# Mutating a nanobody against a UBC core domain-containing protein

The target is a eukaryotic UBC core domain-containing protein.

Target sequence, possibly a single domain: MRHWTGTIIGPPNTVHDGRIYTLKIYCDENYPNKPPQVRFETRVAMNGVSDTGVVDLQRFPLLASWNREDTMEKVLVVLRREMASPANRKLPQPQEGTIY

Starting nanobody, numbered sequentially rather than by an antibody scheme: QVQLVESGGGLVQAGGSLRLSCAASESTLSRYVIGWFRQAPGPEREFVATILRDGDTKYYRNSVKGRFTISRDNAKNTVYLQMNNMKPEDTAVYYCAAASSDVVGLVLLYEYWGQGTQVTVSS

None of these binders has been made or tested, so every structure and outcome here is a prediction.

Trial 1. The first mutation is Leu106 to Gln, in the binder's CDR3 loop. The leucine shares a backbone hydrogen bond with target Ile9 and rests against target Ile9 and Arg80. Predicted binding is far weaker, and no reliable binding pose emerges. Glutamine may suit this spot poorly, but without a pose the cause is unclear.

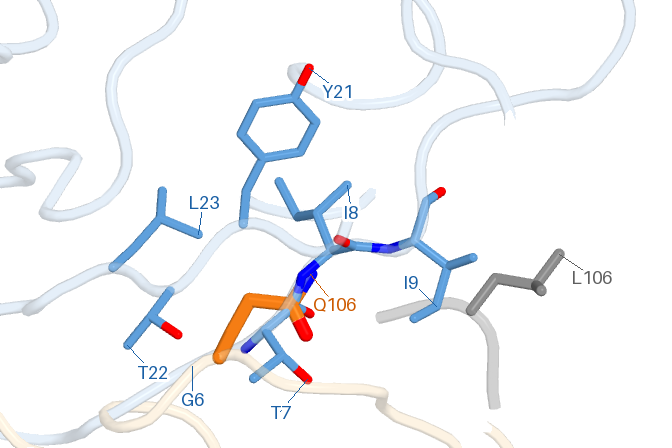
Leu106 to Gln, overlaid on the earlier pose near target Ile8 and Ile9, with the old side chain gray, the new one orange and target residues blue. These views use one predicted model apiece and draw its polar contacts as dashes; the discussion ignores those that don't recur across predictions.

Trial 2. Val107 to Phe is paired with Leu108 to Gln. The valine touches Leu76, Val77 and Arg80 on a target helix, while the leucine's backbone bonds to target Thr7. The pair ranks far lower and cannot be placed with confidence. Either mutation could be responsible.

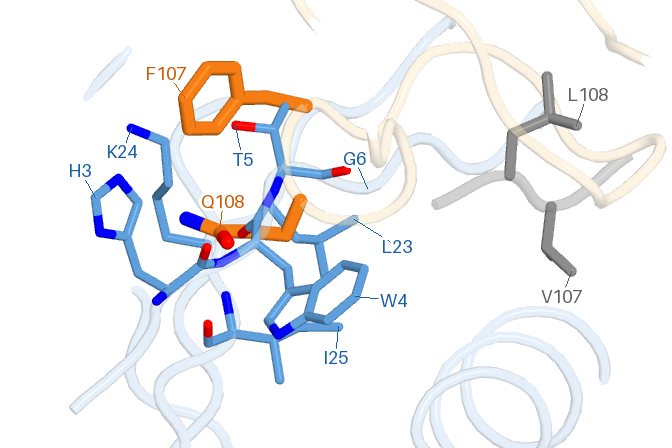
Val107 to Phe and Leu108 to Gln, overlaid on the earlier pose near target Trp4 and Thr5.

Trial 3. Ser101 to Tyr and Leu109 to Gly replace two neighbors of target Glu73, with the leucine also reaching target Met72 and Leu76. Predicted affinity decreases sharply, leaving no dependable pose. Glycine removes a nonpolar side chain and loosens the backbone, a plausible cost, though the tyrosine may contribute.

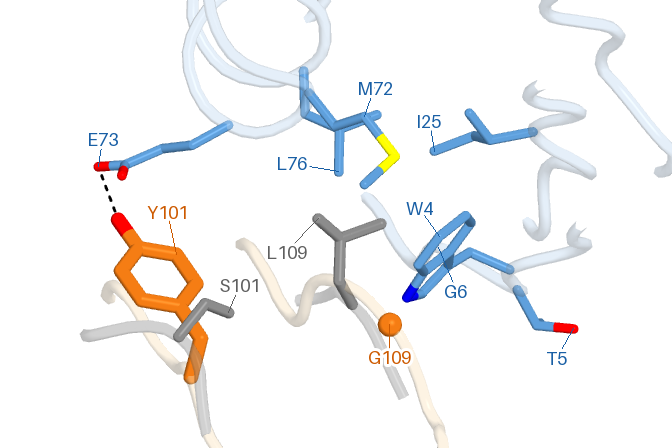
Ser101 to Tyr and Leu109 to Gly, with target Met72, Glu73 and Leu76.

Trial 4. Leu109 to Ser changes the same helix-facing residue, now alongside Gly105 to Leu at a CDR3 position with no steady contact. The calculation strongly disfavors the variant and finds no convincing pose. Two poor results now share the loss of Leu109, which suggests that its packing matters, although neither isolates it.

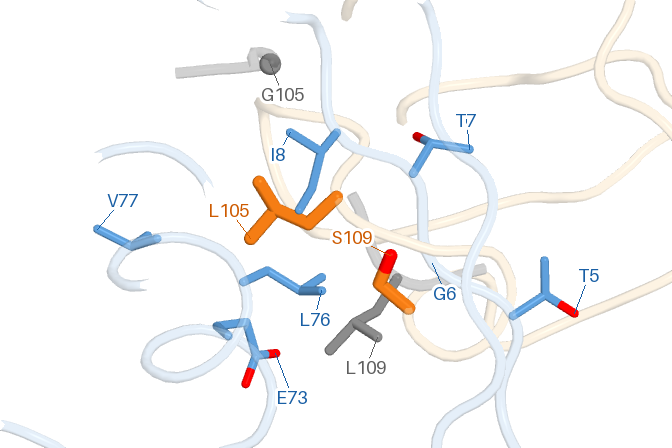
Gly105 to Leu and Leu109 to Ser, overlaid on the earlier pose near target Glu73 and Leu76.

Trial 5. Val107 to Trp enlarges the side chain that meets target Leu76, Val77 and Arg80. Predicted binding is about the same, so the starting design remains the running best. Tryptophan keeps the first two contacts and trades Arg80 for target Glu73. Binder Tyr110 gains packing against target Thr5, while binder Val103 loses touch with Glu73. This helix surface apparently has room for a large nonpolar group.

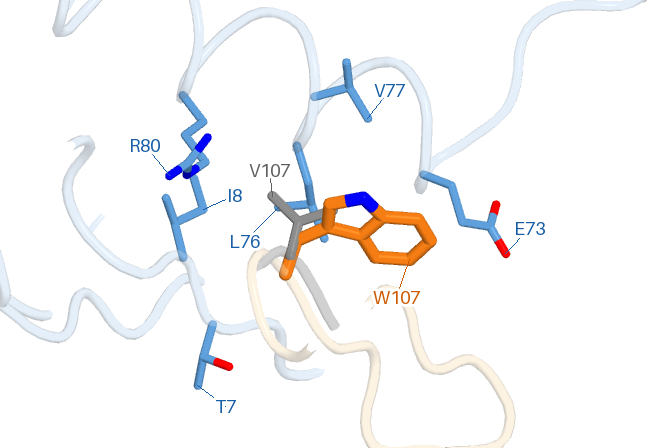
Val107 to Trp, with target Glu73, Leu76, Val77 and Arg80.

Trial 6. Leu109 to Phe comes with Tyr110 to Met. The leucine faces the target helix, and the tyrosine lies against target Thr7 while its backbone bonds to target Thr5. This design underperforms badly in silico, with no trustworthy pose. A rigid ring may fit poorly at 109, the ring at 110 may be missed, or both.

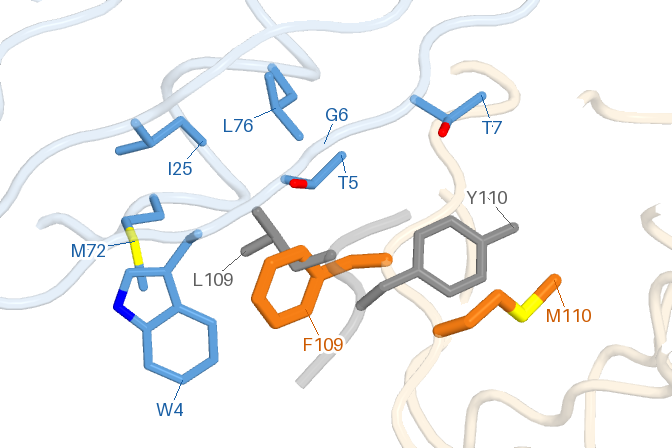
Leu109 to Phe and Tyr110 to Met, with target Thr5, Thr7, Met72 and Leu76.

Trial 7. Leu108 to Thr and Tyr110 to Pro alter residues whose backbones pair with a target strand, at Thr7 and Thr5 respectively. Predicted binding is much weaker, and the pose is uncertain. Proline lacks an amide hydrogen and tends to disrupt strand pairing, making it a likely cause, but threonine's share is unknown.

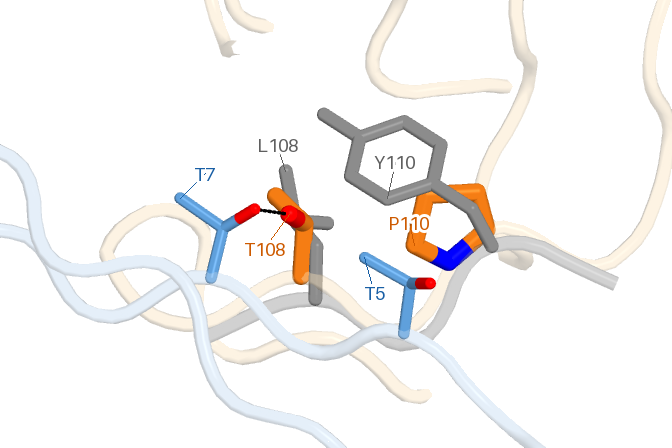
Leu108 to Thr and Tyr110 to Pro, with target Thr5 and Thr7.

Trial 8. In CDR2, Tyr59 to Phe removes the hydroxyl from a ring that touches target Ile9. The ranking is essentially unchanged, and the mutation is not kept. The ring still meets Ile9, suggesting that the hydroxyl adds little. Elsewhere, binder Leu109 swaps target Leu76 for Trp4, and binder Val103 loses target Glu73.

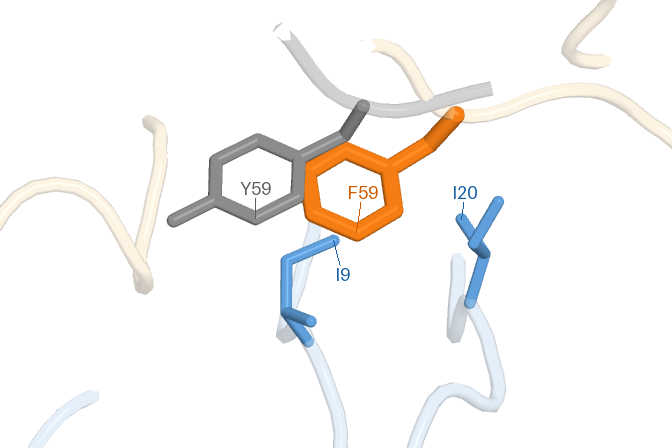
Tyr59 to Phe, with target Ile9 and Ile20.

Trial 9. Ser101 to His replaces a small CDR3 residue lying against target Glu73. Predicted affinity holds about level, and the running best stays. Histidine makes no lasting contact, and binder Val103 also parts from Glu73, so both contacts seem dispensable.

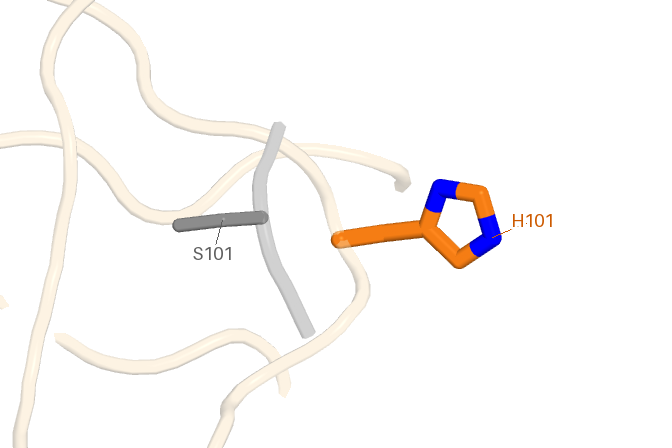
Ser101 to His, with the old binder overlaid on the new pose and no target residue near enough to draw.

Trial 10. Val107 to Phe returns with Glu111 to Asp. The valine sits on the target helix, and the glutamate touches target Trp4. The variant ranks far lower and has no reliable pose. Both designs with Phe107 fare poorly, but each carries a second mutation, and the tolerated tryptophan argues against size alone as the cause.

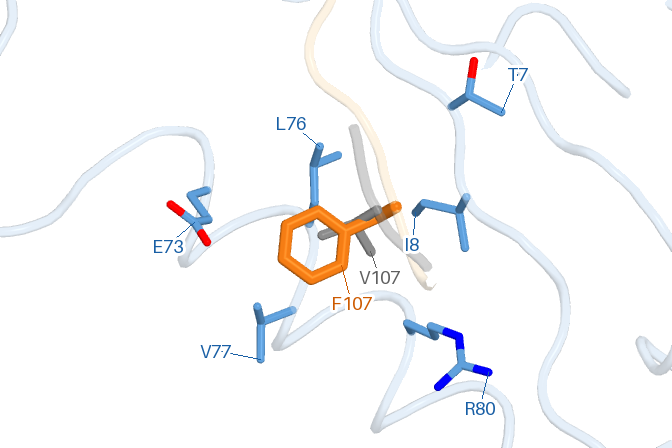
Val107 to Phe, with target Leu76, Val77 and Arg80.

Trial 11. Leu106 to Asn and Val107 to Ala change neighbors that together cover target Ile9, Leu76, Val77 and Arg80. Predicted affinity decreases steeply, and the binder cannot be confidently placed. The shorter reach of these side chains may leave the surface between strand and helix poorly covered, though their effects cannot be separated.

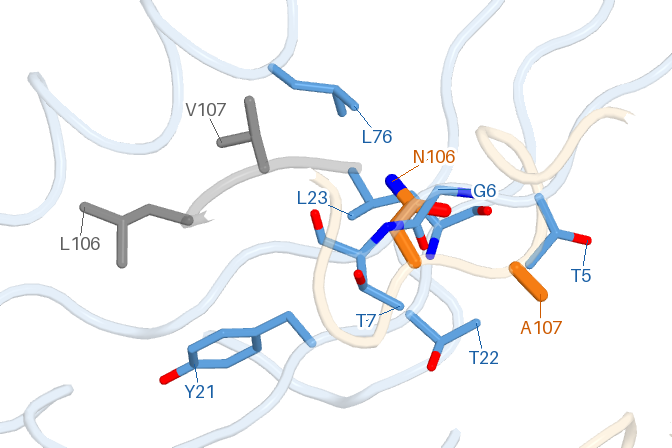
Leu106 to Asn and Val107 to Ala, overlaid on the earlier pose near target Thr7 and Leu76.

Trial 12. Leu108 to Ile moves the side-chain branch of a residue whose backbone bonds to target Thr7. Predicted binding is stronger, and this becomes the running best. The bond persists, and binder Leu109 exchanges target Glu73 for Trp4. Binder Val103 and Glu44 lose their packing against target Glu73 and Glu41, respectively. Isoleucine favors an extended backbone and may steady the strand pairing. Threonine shares that preference, but it is polar and appears only alongside Pro110.

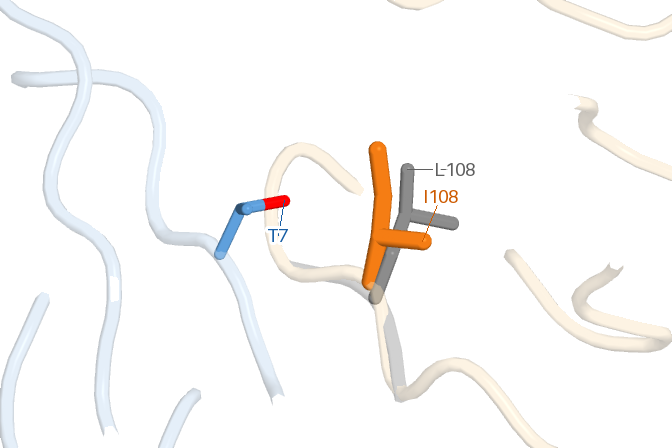
Leu108 to Ile, with target Thr7.

Trial 13. Ala99 to Ser changes a CDR3 residue without steady contacts, while Leu106 to Glu changes the one beside target Ile9 and Arg80. The pair outperforms the running best in silico, and both mutations carry forward with Ile108. Glutamate keeps the backbone bond and both packing contacts, and binder Val103 regains target Glu73. A negative charge may complement Arg80 in a way that neutral glutamine and asparagine cannot. However, no salt bridge is seen, and Ser99 may contribute.

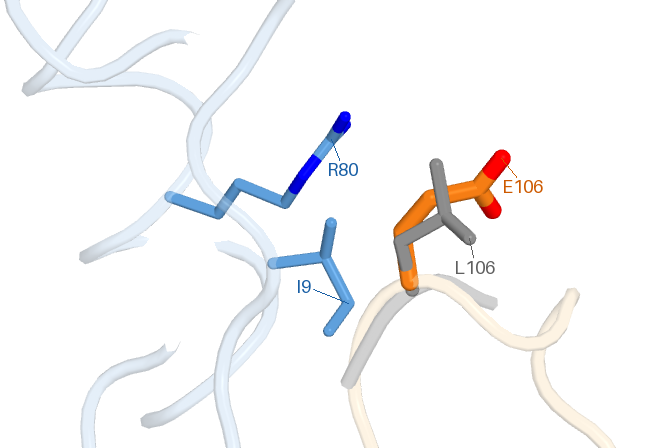
Leu106 to Glu, with target Ile9 and Arg80.

Trial 14. Thr57 to Arg, at a CDR2 position with no steady contact, joins Glu111 to Tyr, next to target Trp4. Predicted affinity increases, and both enter the running best. Tyr111 keeps the Trp4 contact and adds a hydrogen bond to target Glu73, while Arg57 finds no steady partner. Binder Tyr59 gains target Ile20, and binder Val103 loses Glu73. A neutral ring plausibly suits a site between a tryptophan and an acid better than glutamate does, though the tyrosine is not tested alone.

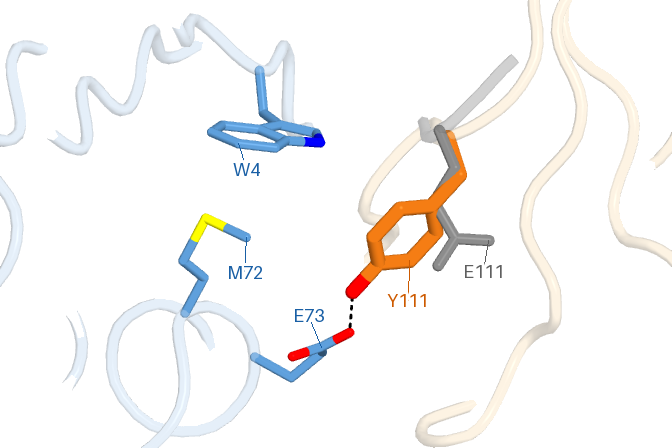
Glu111 to Tyr, with target Trp4, Met72 and Glu73.

Trial 15. Tyr59 to Ala takes away the ring touching target Ile9 and Ile20, and Gly105 to Phe adds one at a position with no steady contact. The calculation disfavors the combination. Ala59 only grazes Ile9, which Phe105 now contacts. The new ring may not make up for the old one, or the loop may need glycine's flexibility.

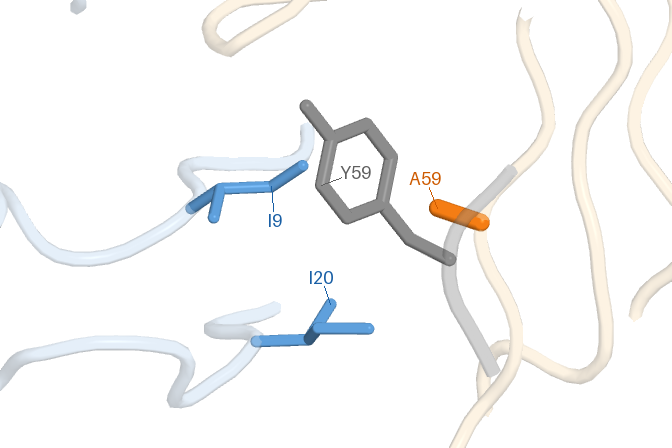
Tyr59 to Ala, with target Ile9 and Ile20.

Trial 16. Val107 to Ile adds a carbon against the target helix, and Tyr110 to Phe removes the hydroxyl from the ring on target Thr7. The design ranks far below the running best. Ile107 retains the valine's contacts, while Phe110 keeps its backbone bond to target Thr5 but loses Thr7. That loss may matter, though the contacts do not fully explain so large a drop.

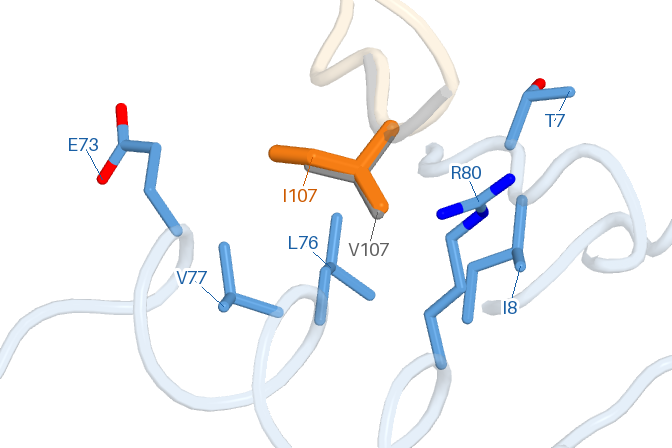
Val107 to Ile, with target Leu76, Val77 and Arg80.

Trial 17. Tyr110 to Ser, on its own, changes the residue that bonds to target Thr5 and covers target Thr7. Predicted binding is far weaker. The backbone bond survives but the Thr7 packing disappears, as it does with phenylalanine. This suggests that the tyrosine side chain contributes well beyond the strand pairing.

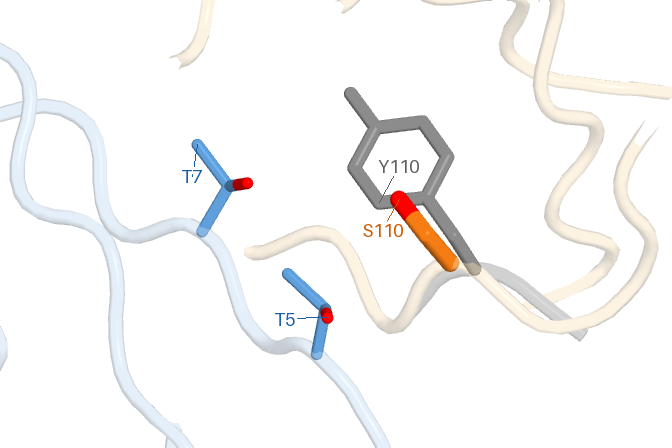
Tyr110 to Ser, with target Thr5 and Thr7.

The best design overall comes from trial 14 and carries Thr57 to Arg, Ala99 to Ser, Leu106 to Glu, Leu108 to Ile and Glu111 to Tyr. It ranks far higher than the start, and its interface is confidently predicted.

Final sequence: QVQLVESGGGLVQAGGSLRLSCAASESTLSRYVIGWFRQAPGPEREFVATILRDGDRKYYRNSVKGRFTISRDNAKNTVYLQMNNMKPEDTAVYYCAASSSDVVGEVILYYYWGQGTQVTVSS

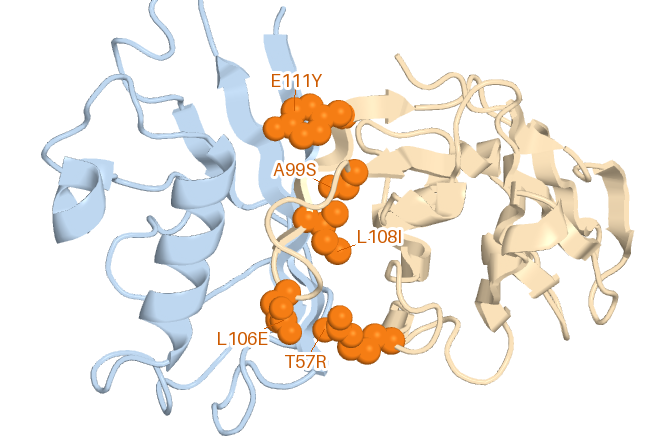
The whole final complex, with the target pale blue, the binder pale orange and side chains that differ from the start as orange spheres.

Against this target, the predictions favor a CDR3 that pairs with the target strand, using the backbones of binder positions 106, 108 and 110 to bond with target Ile9, Thr7 and Thr5. The best-supported side chains are isoleucine at 108 and tyrosine at 110, each backed by a single-mutation trial. Nonpolar Val107 and Leu109 cover the target helix, with tryptophan also tolerated at 107. Glutamate at 106 near target Arg80 and tyrosine at 111 between target Trp4 and Glu73 are favored too, though each arrives with a companion mutation.

Outside CDR3, an aromatic ring at binder position 59 appears to suit target Ile9 and Ile20. The framework adds contacts that no trial probes: Phe37 and Trp113 with target Thr5, Phe47 with target Thr7 and Ile20, and Asn62 with target Glu96. The calculations argue most directly against glutamine at binder position 106 and serine at 110. Paired mutations also caution against other replacements of Tyr110, any tested replacement of Leu109, phenylalanine at 107 and trimming away the ring at 59.